Fitting a minibinder to ribosomal protein uS8

A protein surface that mixes acidic, basic and hydrophobic side chains poses a problem of balance. A partner can gain by covering nonpolar groups, but it pays for any charge it strips of water without compensation. The site considered here, on the bacterial small ribosomal subunit protein uS8, is such a surface, built mostly from loops. The binder is a helical minibinder of 71 residues.

Target sequence: MSMTDPIADMLTRIRNAGMAKHQKVDIPSSNLKVSLANLLRNEGFIKNYKVIADNKQGVLRVYLKYIDEKDHVINEIKRVSKPGGRVYVDSDGIPKVKNGLGVAVLSTSKGIITDKSAREFGIGGELICTVW

Starting binder sequence: MSQVQRDAAELIRLAEEVKSGRRPLTKAVLQRMFALHRAILRSEEYDEVVDGPMGKRYDAARRFARELANQ

This is the structural model for those sequences.
Amino acid sequence: MSMTDPIADMLTRIRNAGMAKHQKVDIPSSNLKVSLANLLRNEGFIKNYKVIADNKQGVLRVYLKYIDEKDHVINEIKRVSKPGGRVYVDSDGIPKVKNGLGVAVLSTSKGIITDKSAREFGIGGELICTVW
Amino acid sequence: MSQVQRDAAELIRLAEEVKSGRRPLTKAVLQRMFALHRAILRSEEYDEVVDGPMGKRYDAARRFARELANQ
Repeated sequence: MSMTDPIADMLTRIRNAGMAKHQKVDIPSSNLKVSLANLLRNEGFIKNYKVIADNKQGVLRVYLKYIDEKDHVINEIKRVSKPGGRVYVDSDGIPKVKNGLGVAVLSTSKGIITDKSAREFGIGGELICTVW
Repeated sequence: MSQVQRDAAELIRLAEEVKSGRRPLTKAVLQRMFALHRAILRSEEYDEVVDGPMGKRYDAARRFARELANQ
């Protein structure tokens, strides 16, 4: 089966690894996935990431973050815009994730940014995923 | 005391006050609790809280906040 939504695959791998309490998870790398991992690290949802050369597109290794070694920091991570149904919002239409407790991730002209940053810039974009 | 430790102490205080009934639960209080939790998560000094004397109380406080957010 071909990969129809590589971002959904990445999010599923992170979710499954967190449920299994793994220290890390390997994901086929891409520029978009690396940008998303960087945002997740900067927002405190993952411990870190690195890209490992493998003579192909590379491997994105994500190091998961837990509280008390057992409770995954990510409560929920959800794909929104999908190849079969893209979701775009303007700056006024950016949703509040979990009543303002979480983060929305947008793909914009300024890159992969948070809902807070997008509002500050006054720009919209494609709503990639939400996390809290 | 570092900023991350002050943030953890405030989160713990708010959670304990709400749990005991000394502080009414409002949307603003829950939002403040999560803002403090996320500030701690984003800090390069996060391990000072988790691995320090406040670690268990911090864990209890943020679990309580998460439980409230799911109601």

All structures and effects on binding here are computed, not measured, and reflect how a prediction model judges the interface. Each round makes one mutation in the template, the best design so far, and compares the variant with it.

Round 1 changes the binder's arginine 62 to asparagine. In helix 4, the arginine lies against the target's Ile67 and forms a salt bridge with its Asp71. The mutation yields a binder predicted to grip the target more firmly than the starting design, and it becomes the template. Asn62 only grazes Ile67, and contacts shift elsewhere. Binder Phe34 reaches target Asn99, binder His37 meets target Leu101, and binder Arg38 hydrogen-bonds to the backbone of target Glu43. Meanwhile the binder's Leu30 leaves Leu101, its Phe34 leaves target Trp132, and its Arg66 loses a salt bridge to Asp71. The benefit may come from this resettling, since the asparagine's own contact does not explain it.

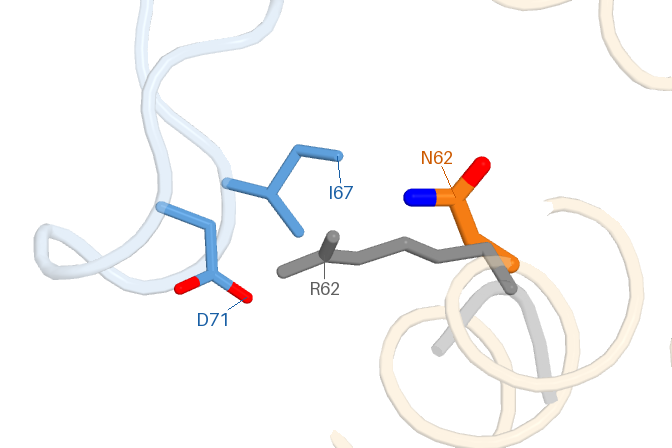
Arginine 62 to asparagine near target Ile67 and Asp71, with the old side chain gray, the new one orange and target residues blue. Throughout, dashed lines are the polar contacts of just the one model drawn; the description keeps to bonds found in a majority of the models.

Round 2 changes glutamine 31 to arginine in helix 2, where the glutamine hydrogen-bonds to the backbone of target Asn99. After this mutation, the binder likely binds as before, and the template stays. Arg31 finds no lasting partner, which suggests that the hydrogen bond contributes little.

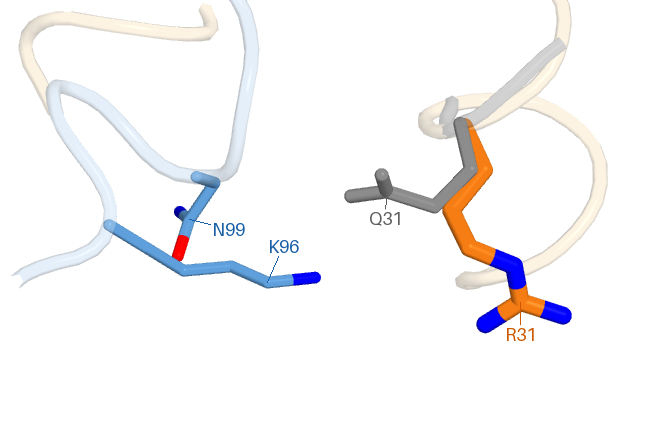
Glutamine 31 to arginine, with target Lys96 and Asn99.

Round 3 changes phenylalanine 34 to leucine. The ring, also in helix 2, rests on target Asn99 and Leu101. In this model, the mutation appears to leave the binder worse at binding, so Phe34 is retained. Leucine touches the same residues, and binder Arg66 now reaches Leu101, but a smaller, branched side chain probably covers this loop less well than a flat ring.

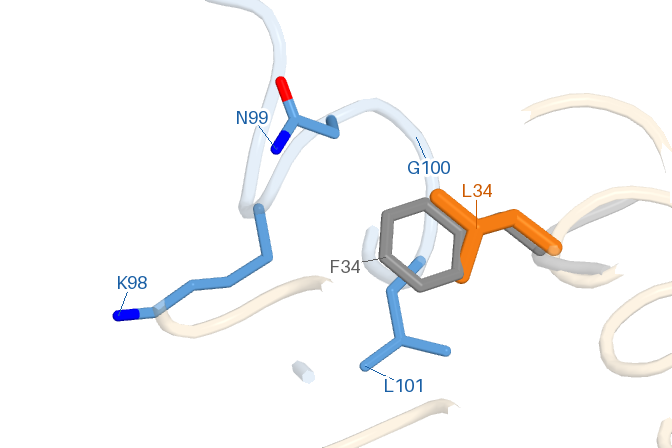
Phenylalanine 34 to leucine, with target Lys98, Asn99, Gly100 and Leu101.

Round 4 changes arginine 42 to asparagine. This helix 2 arginine lies against target Glu43 and forms a salt bridge with it. The resulting binder is predicted to grip far less firmly than the template and is set aside. The model cannot place the variant with confidence, so its contacts are unknown. A short, neutral amide presumably lacks both the reach and the charge to pair with the glutamate.

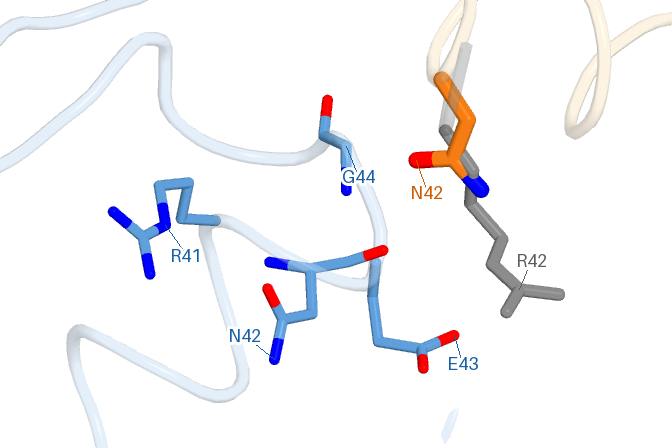
Arginine 42 to asparagine, with the target's Arg41, Asn42, Glu43 and Gly44.

Round 5 changes asparagine 70 to aspartate in helix 4. The asparagine hydrogen-bonds to target Lys98 and touches target Trp132. After the mutation, the binder is expected to bind tighter, and Asp70 enters the template. It keeps the tryptophan contact and forms a salt bridge with Lys98. Because the two side chains have nearly the same shape, the added charge is the likely source of the gain.

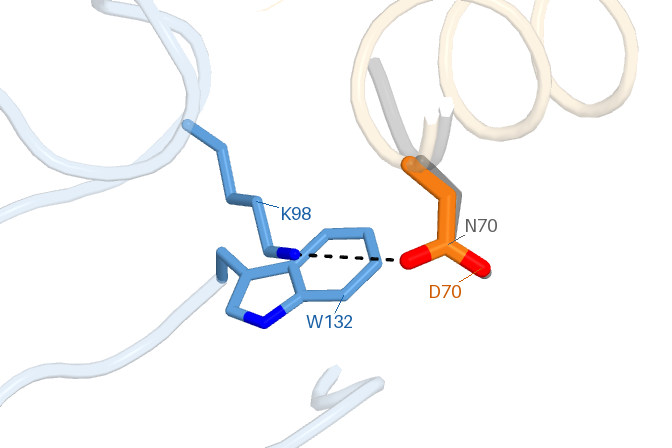
Asparagine 70 to aspartate, with target Lys98 and Trp132.

Round 6 changes tyrosine 46 to phenylalanine in helix 3, where the ring leans on target Lys65. In this model, the mutation appears to leave the binder better at binding, and it is carried forward. Phe46 stays on Lys65, and binder Tyr58 gains a contact with target Ile67. A lysine's hydrocarbon stem offers good packing for a ring, and removing the hydroxyl may let the ring settle there without the cost of burying a polar group.

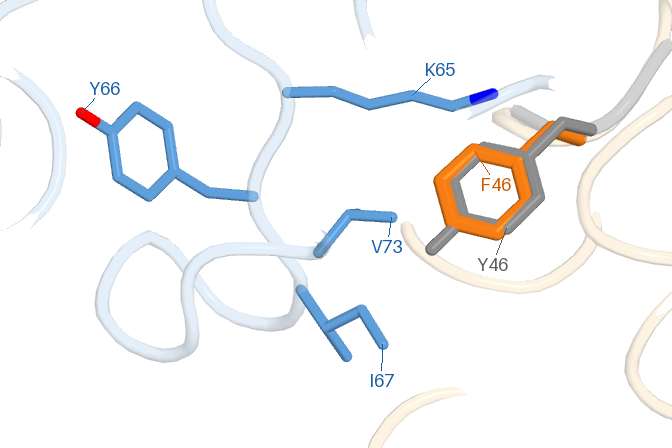
Tyrosine 46 to phenylalanine, with target Lys65, Tyr66, Ile67 and Val73.

Round 7 changes phenylalanine 46 to aspartate, at the same contact with target Lys65. This yields a binder with a far weaker predicted grip, and the template keeps Phe46. No reliable bound arrangement emerges. An acid might seem a natural partner for lysine, but the result suggests that this position depends on nonpolar surface more than on charge.

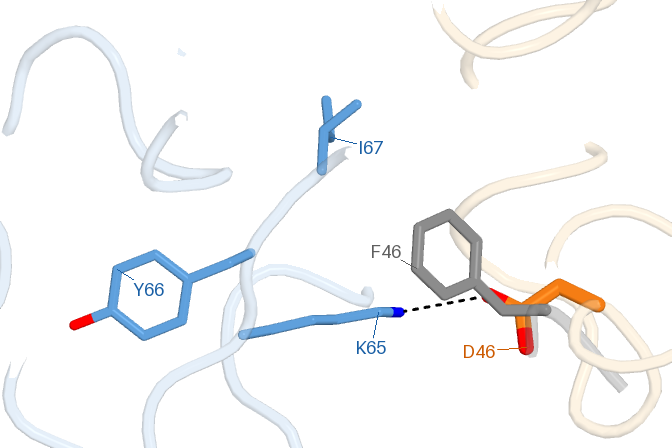
Phenylalanine 46 to aspartate, with target Lys65, Tyr66 and Ile67.

Round 8 changes phenylalanine 34 to aspartate, replacing the ring that covers target Asn99 and Leu101. Afterward the binder is expected to bind much more loosely, and the variant is dropped. Asp34 touches Leu101 but loses Asn99. It probably suffers both from covering less surface and from holding a charge against a hydrophobic side chain.

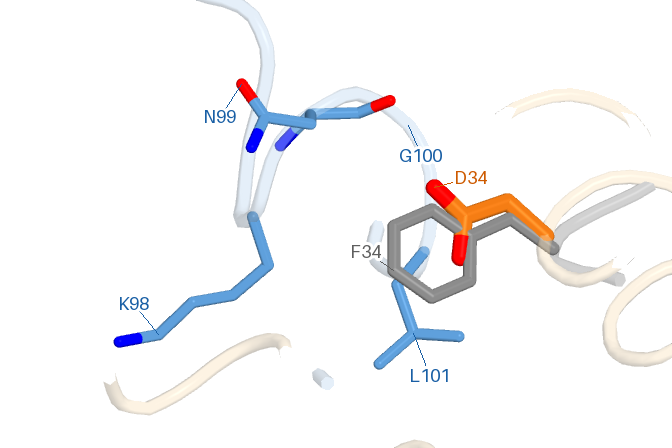
Phenylalanine 34 to aspartate, with target Lys98, Asn99, Gly100 and Leu101.

Round 9 changes histidine 37 to phenylalanine in helix 2, where the histidine sits against target Leu101. In this model, the binder appears no better or worse at binding, so His37 stays. Phe37 makes the same contact, and binder Gln31 forms a hydrogen bond to the backbone of target Asn99. Either ring seems to serve beside the leucine.

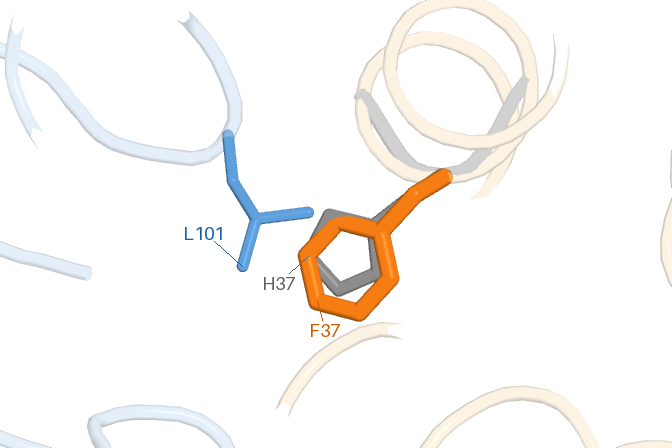
Histidine 37 to phenylalanine, with target Leu101.

Round 10 changes histidine 37 to arginine, again at the contact with target Leu101. The mutation yields a binder computed to grip far less firmly than the template, and it is not kept. Arg37 still touches Leu101, so the contacts alone do not explain the loss. A plausible reading is that a spot suited to compact, largely neutral rings accommodates a long, charged side chain poorly.

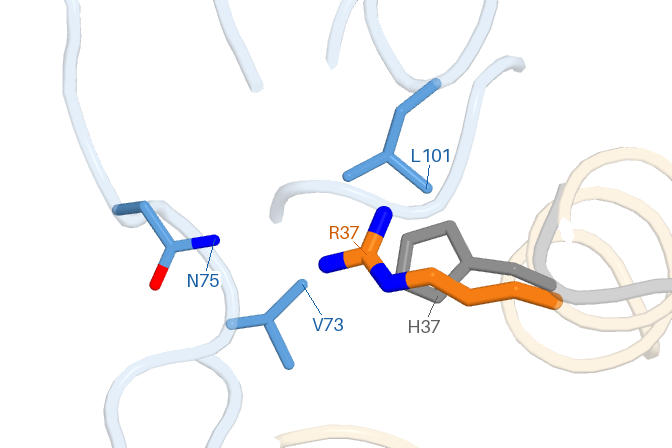
Histidine 37 to arginine, with target Val73, Asn75 and Leu101.

Round 11 changes glutamine 31 to serine. In the current template, the glutamine only brushes target Asn99. After the mutation, predicted binding is about as before, and the template is unchanged. Ser31 makes no persistent contact. Since a long, charged replacement and a short, neutral one fare alike, position 31 probably lies at the margin of the interface.

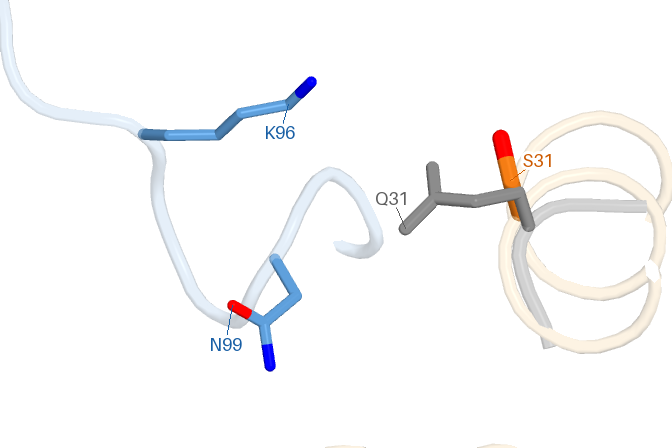
Glutamine 31 to serine, with target Lys96 and Asn99.

Round 12 changes tyrosine 58 to phenylalanine in helix 4, where the tyrosine rests on target Ile67. In this model, the mutation appears neither to help nor to hurt binding, and Tyr58 remains. Phe58 keeps that contact, while the binder's Phe34, Val50 and Asp59 newly touch the target's Gly100, Ile67 and Asp68, respectively. The hydroxyl seems dispensable, and additional contacts need not mean a better interface.

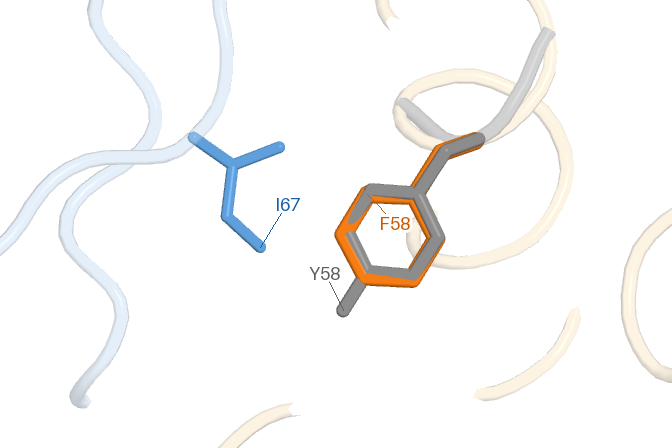
Tyrosine 58 to phenylalanine, with target Ile67.

Round 13 changes phenylalanine 34 to leucine again, now in a template carrying Phe46 and Asp70. The ring still lies on target Asn99 and Leu101. This yields a binder predicted to hold the target far less firmly, so Phe34 stays. Leu34 keeps both partners, and binder Leu41 gains contacts with target Gly44 and Phe45. Poorer coverage of the loop is again the likely cause, though the contacts do not show why the penalty is larger here.

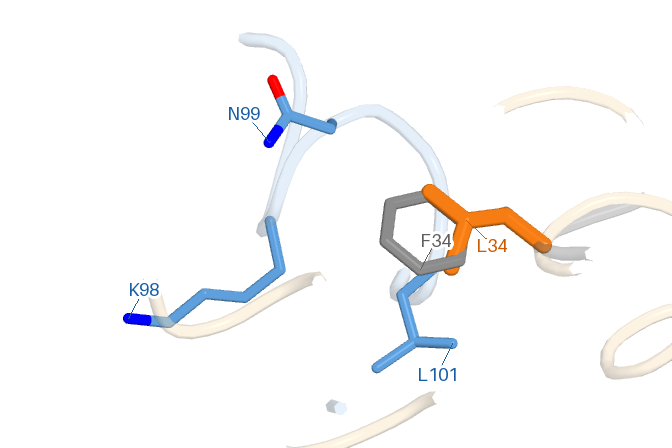
Phenylalanine 34 to leucine, with target Lys98, Asn99 and Leu101.

Round 14 changes aspartate 70 to tyrosine. The aspartate pairs with target Lys98 and touches target Trp132. After the mutation, the modelled binder likely binds more loosely, and Asp70 is retained. Tyr70 stays against Trp132 and hydrogen-bonds to target Asn75, but the salt bridge is gone. Together with the asparagine comparison, this suggests that negative charge is what counts here.

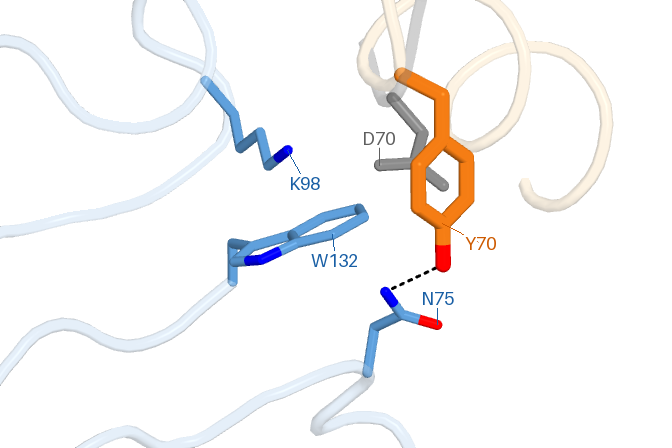
Aspartate 70 to tyrosine, with target Asn75, Lys98 and Trp132.

Round 15 changes aspartate 59 to histidine. This helix 4 aspartate touches target Ile67 and lies close to the target's Asp68 and Asp71. In this model, the mutation appears to improve binding, and the variant becomes the template. His59 fits against all of these residues and hydrogen-bonds to Asp71. The gain probably combines relief of repulsion between like charges with a new polar bond.

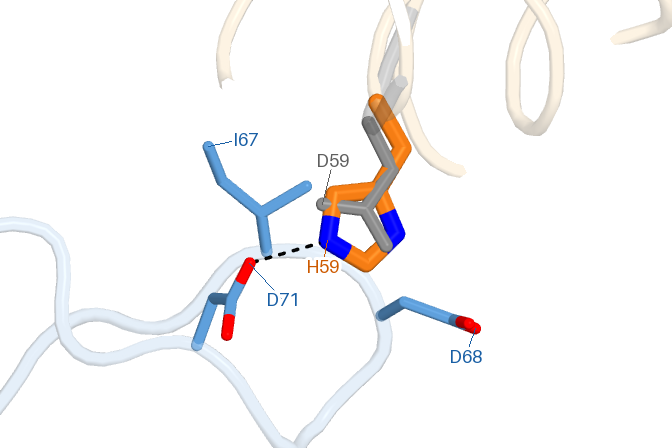
Aspartate 59 to histidine, with target Ile67, Asp68 and Asp71.

Round 16 changes arginine 42 to glutamate, at the salt bridge with target Glu43. The mutation yields a binder whose predicted grip is far weaker than the template's, and it is discarded. Glu42 still touches Glu43, but now sets one negative charge beside another. With the neutral and acidic replacements both faring badly, the positive charge appears central to this contact.

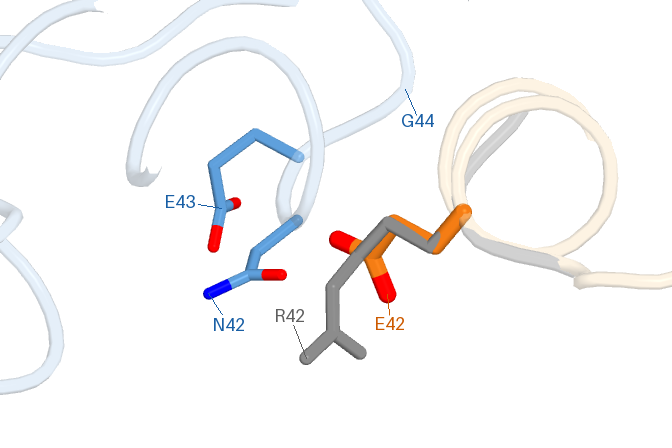
Arginine 42 to glutamate, with the target's Asn42, Glu43 and Gly44.

Round 17 changes arginine 66 to asparagine in helix 4. The arginine lies against target Asn75 and hydrogen-bonds both to it and to the backbone of target His72. After the mutation, the binder is expected to bind much as before, and Arg66 stays. Asn66 keeps a hydrogen bond to Asn75 and touches target Trp132, which may offset the lost backbone bond.

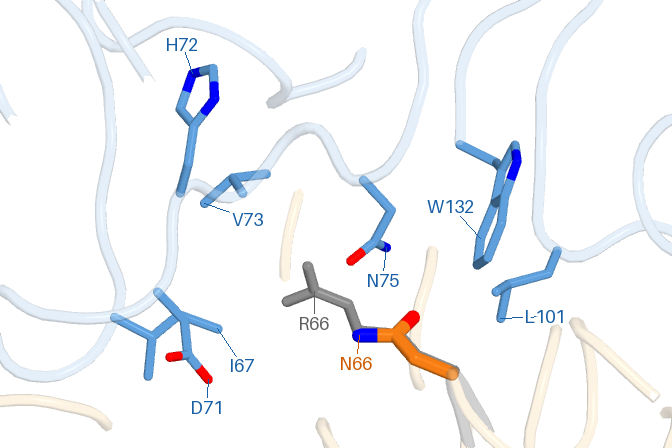
Arginine 66 to asparagine, with target residues including His72, Asn75 and Trp132.

Round 18 changes phenylalanine 46 to valine, where the ring lies along target Lys65. In this model, the mutation appears to leave the binder far worse at binding, and the template stands. Val46 has no stable contact with the target. In addition, binder His59 loses its hydrogen bond to target Asp71, and binder Asn62 parts from target Ile67. Being nonpolar is apparently insufficient here without the reach of a ring.

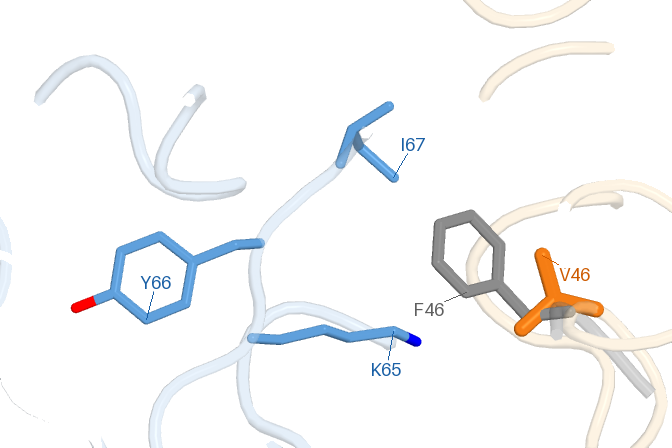
Phenylalanine 46 to valine, with target Lys65, Tyr66 and Ile67.

The best design is therefore the template from round 15. It combines arginine 62 to asparagine, asparagine 70 to aspartate, tyrosine 46 to phenylalanine and aspartate 59 to histidine. It is predicted to bind far better than the starting design, and its interface is modelled with confidence.

Final binder sequence: MSQVQRDAAELIRLAEEVKSGRRPLTKAVLQRMFALHRAILRSEEFDEVVDGPMGKRYHAANRFARELADQ

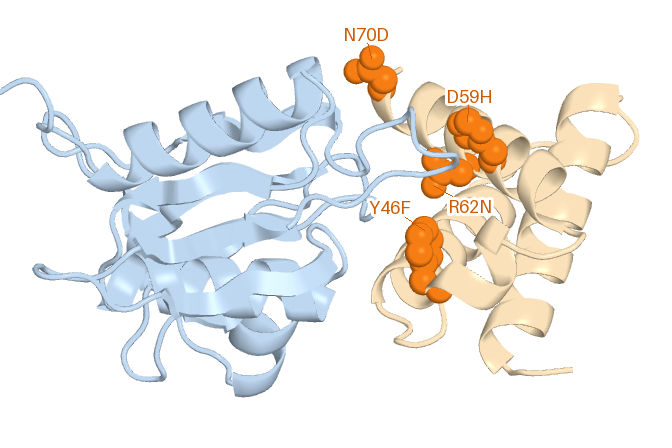
The whole final complex, with the target pale blue, the binder pale orange and side chains that differ from the start as orange spheres.

For this target, the predictions favor a binder that combines aromatic packing with matched charges. They favor phenylalanine at binder position 34, over the target loop from Asn99 to Leu101, and at position 46, along target Lys65, with histidine or phenylalanine at 37 beside Leu101. Among the polar positions, they favor arginine at 42 opposite target Glu43, aspartate at 70 opposite target Lys98, and histidine at 59 beside target Asp68 and Asp71. Asparagine is preferred to arginine at 62, for less certain reasons.

Binder positions 31, 58 and 66 tolerate the replacements tried, while the binder's Arg38, Leu41, Arg63 and Ala69 make contacts whose importance is untested. The predictions disfavor smaller side chains at 34 and 46, even hydrophobic ones, as well as charged replacements against target Leu101 at 34 or 37, acids facing the target's acids at 42 or 59, and loss of the salt bridges at 42 and 70.